Changes to an antibody Fv against the central domain of yeast TFIIS

Target, the central domain of Saccharomyces cerevisiae transcription elongation factor S-II (TFIIS): LRDQVLKALYDVLAKESEHPPQSILHTAKAIESEMNKVNNCDTNEAAYKARYRIIYSNVISKNNPDLKHKIANGDITPEFLATCDAKDLAPAPLKQKIEEIAKQNLYNAQGATIERS

Starting Fv: VH: QVQLQQSGPRLVRPSQTLSLTCAISGDSVSKKGQRWSWIRQSPSRGLEWLGRTYYRSKWFNDYAVSVKSRITVNPDTSRNQFTLQLNSVTPEDTALYYCARGLLGRNRSVPYPFDYWGQGTLVTVSS VL: QSALTQPASVSGSPGQSITISCTGTSSDIANYNYVNWYQQHPDKAPKVLLYEVSKRPSGVSSRFSGSKSGNTASLTISGLQAEDQADYHCSSYALYTRWVFGGGTKLTVL

A model of the two together, with the target as the first chain:
């Protein structure tokens, strides 16, 4: 089962990736390892599979292209993926966080001067 | 023939934002498969990749860890150009700045070399 | 501090072969086959010589060849010519940082 999960994670992360195959394999192995650390496949197969479904379904979502990119870039860690709430991977919460950070960066570049006046 | 033409100020004061523009001719900033980067060069650090922008299903950005908190690279499709903004500059940001296009390969995998470069803009950060 | 280490300078006589090394501080060169080499003449932008360790773009002389062994990549220039006098830069994929460059090597032709 673990080899099948690893292959599935590799395949979805590698599709149209900007990263070399060896980098994607490293990341896929790290994700699978953290999944098994949190929910051992041999002793807690149901929870292991449930975590796999959460990760896989969000990574293949066409409405969430940033997730796959962020995983491959290391901005979203294997440890986070193995333990996060499913809702934290949904497009709206993730996109909202990215937009909030971008707005703060723009505000810092522009607004500090305006606020002084 | 692809050409990259840079513009922007050559002197920037510390703590301000460095802004440069790269105008593209013979290609399109929004063309899928193309990758548009900023690279700088200084005597002490040599060449340093800073970041890129590109279009696939949407606009993506990638930034070097060393500048990730301060950098923005934006496309401008109406003017067929892309920009660099680097916030909170210090004298260590003094460098020759280049824009560059990634070389298209059949695999389209990263990393790819940079096949067209702008002319370079020497930016000095000093009081 | 560059993530890739190159010698600061190398010299050779016309007709000789010279080699410029590029060694990673991490295992990225060993783990990936994405080393590029650039030639840069004074006051000019860099020009790609090699990519993916040893591949030459169209128009680059076969006198330029590349290889790697372990975490060290090498650029070899055979039949050295006066116009080969330039700075040479290596680059590599780096996990999560994407691209890193060496400090550059100045080649002097006698």

Antibody residues are marked heavy or light, and numbering is sequential along each chain. All structures and binding effects here are computed estimates that only experiments could confirm.

The site covers a target loop bearing E16, E18, H19 and P20, the helix from Q22 to T27, and a second stretch from P65 to D75. Heavy R35, R52 and R56 form salt bridges with target E18, while the light chain lies mainly over target H19 to T27 and A72 to G74. Each variant is made from and compared with the parent, the best design so far.

1. What does heavy Y54Q/F60Y do to the starting design? Prediction: Computed binding goes down, and the parent stays. In CDR-H2, heavy Y54 rests against target E18, and heavy F60 against target H69. The variant cannot be placed reliably, so its contacts are unknown. Either the lost ring or the added hydroxyl could be responsible.

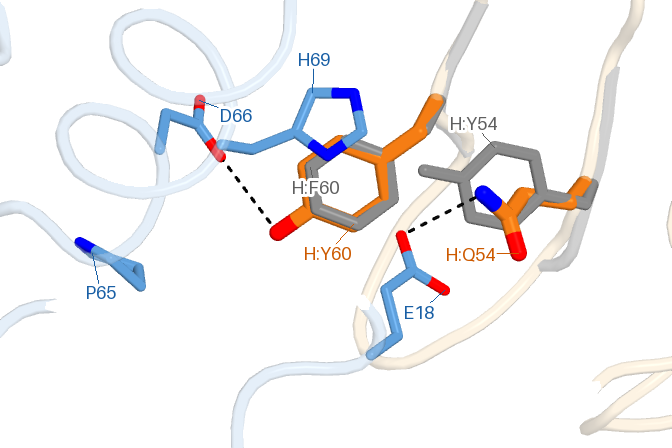
Heavy Y54Q/F60Y with target E18, P65, D66 and H69, the parent overlaid on the new pose (old side chains gray, new ones orange, target residues blue). The close-ups each come from a single predicted structure, whose polar contacts are dashed; the text goes by what most predictions agree on, which may be fewer bonds.

2. How does light Y93F, in CDR-L3, fare? Prediction: It underperforms in silico and is dropped. The tyrosine hydrogen-bonds to target H19 and S23 and sits against target P20 and S23. No dependable complex emerges for the variant, but phenylalanine keeps the ring, so the missing hydroxyl is the likely cause.

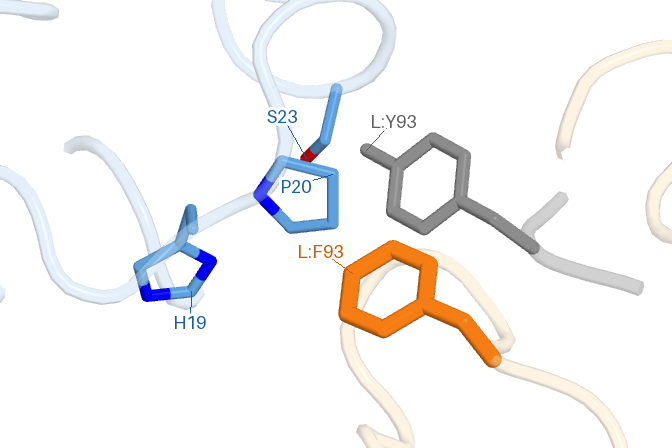
Light Y93F with target H19, P20 and S23.

3. What follows from heavy S57Y/F60T? Prediction: The pair is expected to impair binding and is not kept. Heavy S57 has no stable contact to lose, whereas threonine probably cannot match the ring of heavy F60 against target H69. The variant's placement is uncertain, and the bulky new tyrosine could also be at fault.

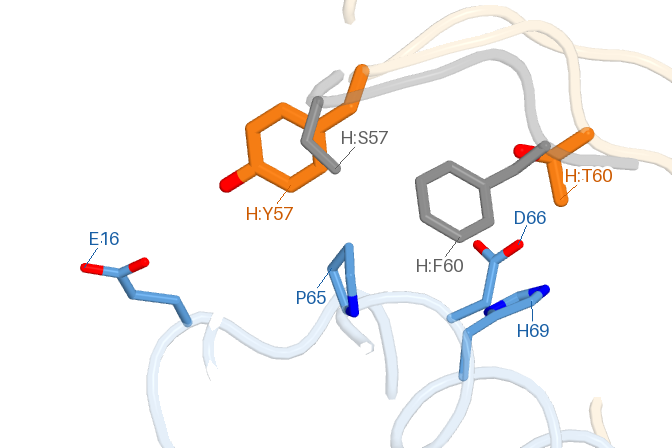
Heavy S57Y/F60T with target E16, P65, D66 and H69.

4. What is the effect of heavy R108T/V110K, in CDR-H3? Prediction: Computed binding falls, so the parent stands. Heavy R108 only grazes target S17 and E18, while heavy V110 lies against target E18 and shares a backbone hydrogen bond with it. Relocating the positive charge may disturb this fit, but there is no trustworthy pose, and neither change is isolated.

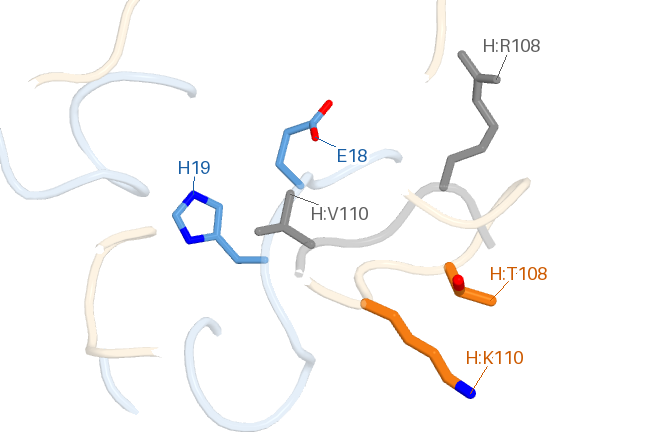
Heavy R108T/V110K with target E18 and H19.

5. How does heavy K58H compare with the parent? Prediction: It is predicted to be neutral and is not adopted. The lysine touches target P65 and forms a salt bridge with target D66. Histidine gives up the bridge but lies against target P65, D66 and Q96. Elsewhere, heavy Y54 gains hydrogen bonds to target E18 and H69, heavy R56 loses its bond to the target E16 backbone, and some light-chain packing lapses. Gains and losses appear to cancel.

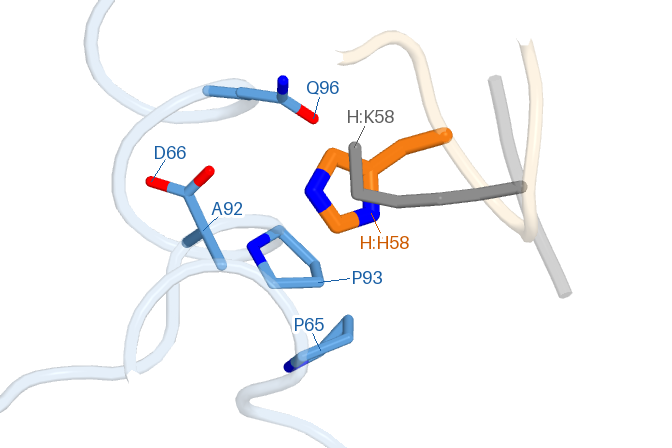
Heavy K58H with target P65, D66, A92, P93 and Q96.

6. What happens with light Y32L/Y96N? Prediction: Computed binding drops sharply, and both changes are discarded. Light Y32 covers target P20, Q22 and S23. Light Y96 hydrogen-bonds to target T27 and lies across target A72, N73 and G74. The variant has no settled pose, plausibly because smaller side chains cannot cover these surfaces.

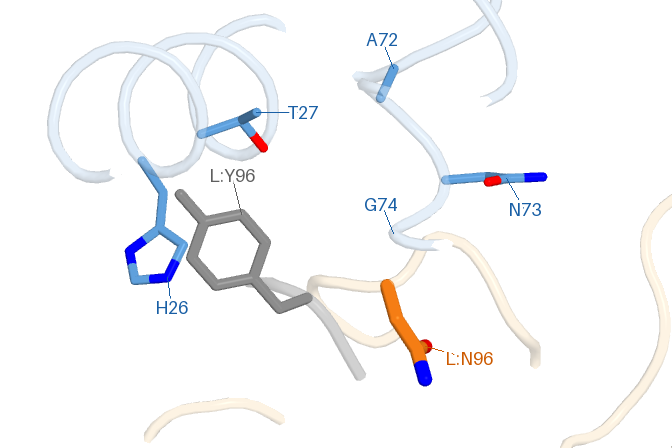
Light Y96N with target H26, T27, A72, N73 and G74.

7. What does light Y93H do? Prediction: It is predicted to be strongly deleterious, and the parent stays. Histidine is aromatic and can hydrogen-bond, but it may be too short to reach target H19 and S23 as tyrosine does, and too polar to suit target P20. The modelled complex is too uncertain to confirm this.

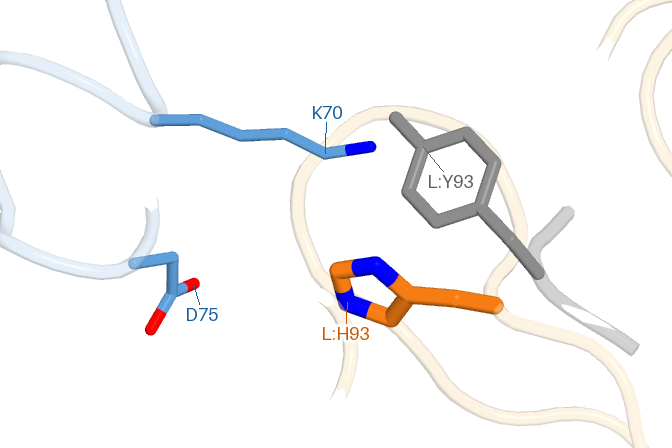
Light Y93H with target K70 and D75, the parent overlaid on the new pose.

8. How does light Y96R fare? Prediction: It underperforms by a wide margin in silico and is dropped. Arginine offers length and hydrogen-bond donors, yet yields no reliable pose. A flexible, charged side chain is probably a poor substitute for a ring spanning target A72 to G74 while bonding to target T27.

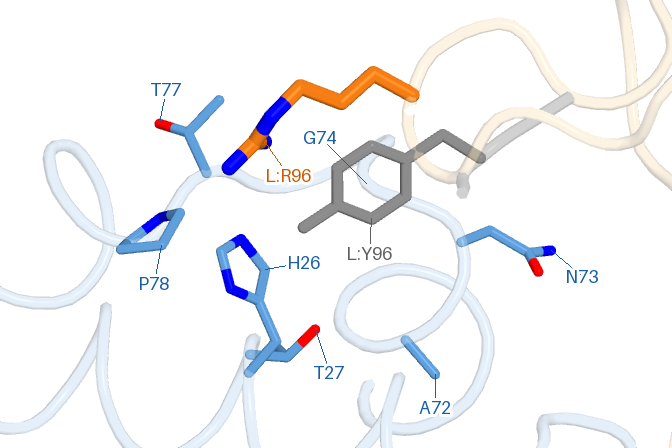
Light Y96R with target H26, T27, A72 to G74, T77 and P78.

9. What comes of heavy N61H with light Y96S? Prediction: The combination is predicted to impair binding and is set aside. Heavy N61 only brushes target H69, and the new contacts cannot be assigned. Losing the light Y96 ring would fit variants 6 and 8, although the heavy-chain change may also affect the result.

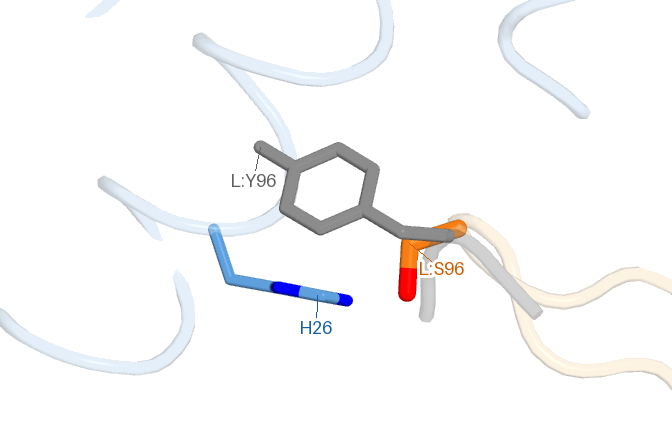
Light Y96S with target H26, the parent overlaid on the new pose.

10. What is the effect of heavy Y54K? Prediction: Computed binding is about level, and the parent stays. Lysine keeps the contact with target E18 and adds a salt bridge to it, but heavy R56 loses its own. With several positive groups already around this glutamate, another may simply displace a neighbor.

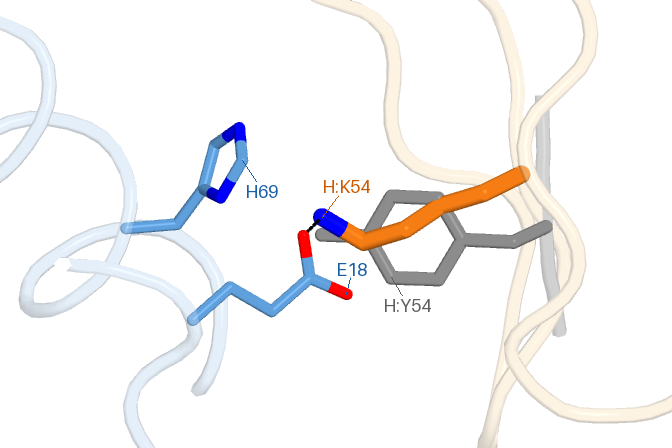
Heavy Y54K with target E18 and H69.

11. How does heavy K58S/V110L compare? Prediction: It is neutral in silico and is not carried forward. Serine replaces the salt bridge to target D66 with a hydrogen bond. Leucine only skims target S17, E18, P20 and P21, without valine's backbone bond. Heavy R56 loses its bridge to target E18, while heavy R35, Y54 and F60 gain contacts that may compensate.

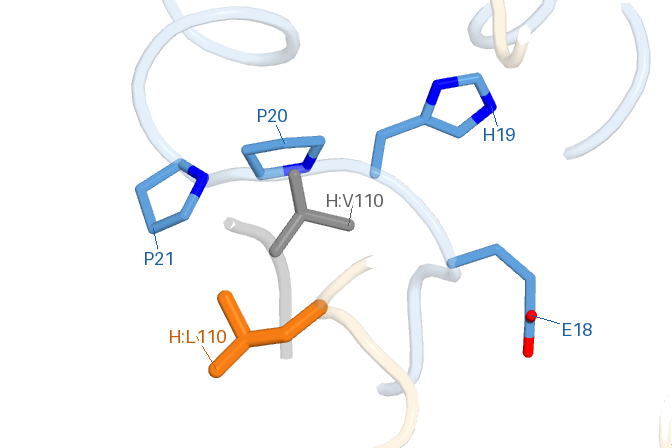
Heavy V110L with target E18, H19, P20 and P21.

12. What does heavy S57N do? Prediction: Computed binding goes down, so serine stays. It has no lasting contact with the target, and the variant cannot be placed with confidence, so contacts do not explain the result. An effect on the shape of CDR-H2 is possible, here and in variant 3.

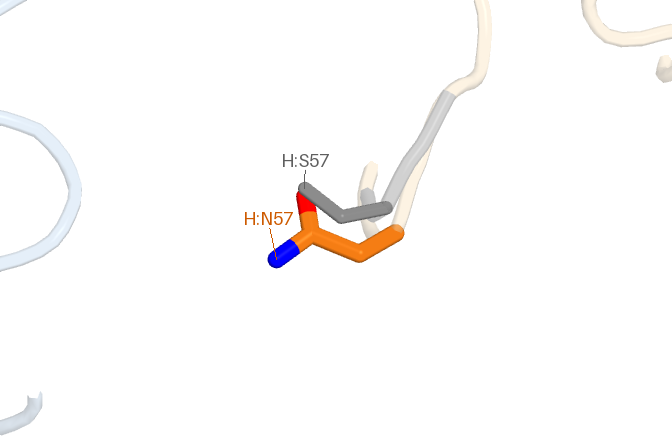
Heavy S57N, the parent overlaid on the new pose, with no target residue near enough to draw.

13. What follows from heavy R56K/Y112F? Prediction: The variant outperforms in silico and becomes the parent. Lysine keeps arginine's packing and backbone hydrogen bond at target E16 and its salt bridge to target E18, but loses the bridge to target E16. Heavy Y112 grazes target E18, whereas phenylalanine makes no stable contact. These contacts do not account for the gain, and neither change can be credited alone.

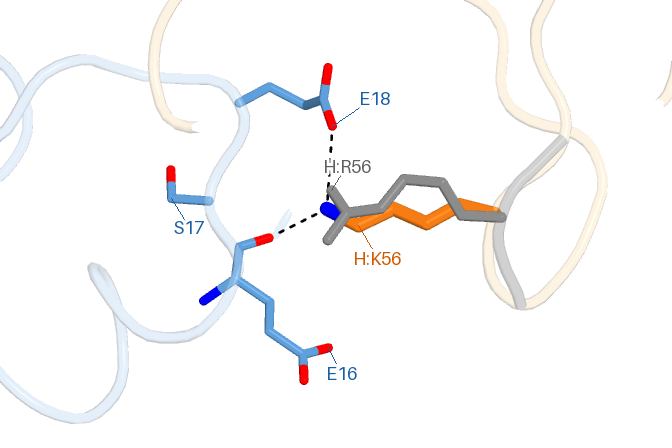
Heavy R56K with target E16, S17 and E18, the parent overlaid on the new pose.

14. How does heavy V110L fare on its own? Prediction: It is predicted to be slightly beneficial and is kept. In this parent the valine no longer holds a steady contact, while leucine reaches target E18, probably through its extra length. The same change was part of neutral variant 11, so its small benefit may depend on context.

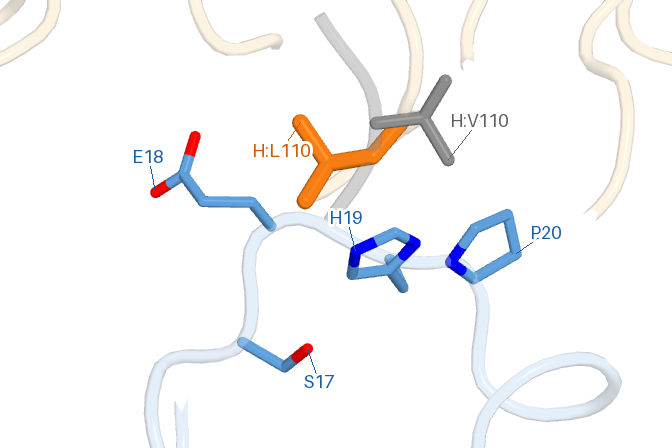
Heavy V110L with target S17, E18, H19 and P20.

15. What happens with light A30G/R98F? Prediction: Computed binding goes up, and both changes are kept. Light position 30 makes no consistent contact before or after. Light R98 touches and hydrogen-bonds to target H19, whereas phenylalanine nestles against target E18, H19 and N73. Light Y93 also gains packing against target H19, while heavy L110 leaves target E18. Aromatic enclosure of the histidine may outweigh the lost bond, though the glycine could contribute.

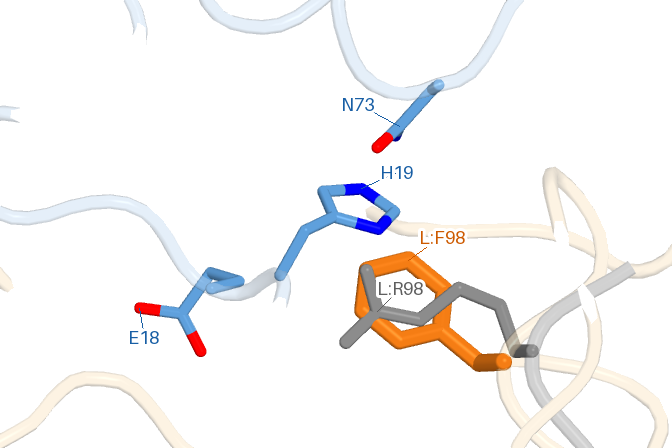
Light R98F with target E18, H19 and N73.

The best design overall is variant 15, carrying heavy R56K/V110L/Y112F and light A30G/R98F. It far outperforms the starting design in silico, and its interface is modelled with moderate confidence.

Final Fv: VH: QVQLQQSGPRLVRPSQTLSLTCAISGDSVSKKGQRWSWIRQSPSRGLEWLGRTYYKSKWFNDYAVSVKSRITVNPDTSRNQFTLQLNSVTPEDTALYYCARGLLGRNRSLPFPFDYWGQGTLVTVSS VL: QSALTQPASVSGSPGQSITISCTGTSSDIGNYNYVNWYQQHPDKAPKVLLYEVSKRPSGVSSRFSGSKSGNTASLTISGLQAEDQADYHCSSYALYTFWVFGGGTKLTVL

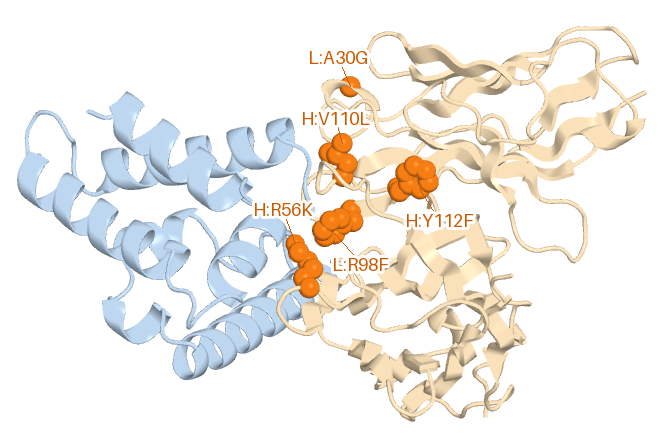
The final complex, with the target pale blue, the binder pale orange and side chains that differ from the start as orange spheres.

For this target, the predictions favor an aromatic CDR-L3. They most clearly prefer tyrosine at light 93, against target H19, P20 and S23, and at light 96, between target T27 and G74. Phenylalanine suits light 98 beside target H19, although it is tested only together with light A30G.

On the heavy chain, the favored design meets the target's acids with positive side chains: heavy R35, R52 and K56 at target E18, heavy K58 at target D66, and heavy K68 at target D75. It keeps heavy F60 against target H69, and heavy L110 ends up against target P20. Lysine at heavy 54 and histidine or serine at heavy 58 appear tolerated, without gain.

The predictions argue against replacing either contacting CDR-L3 tyrosine, even with a close relative at light 93, and against enlarging heavy S57. Replacing heavy F60 or light Y32, or putting lysine at heavy 110, also looks unfavorable, though that evidence comes only from paired changes.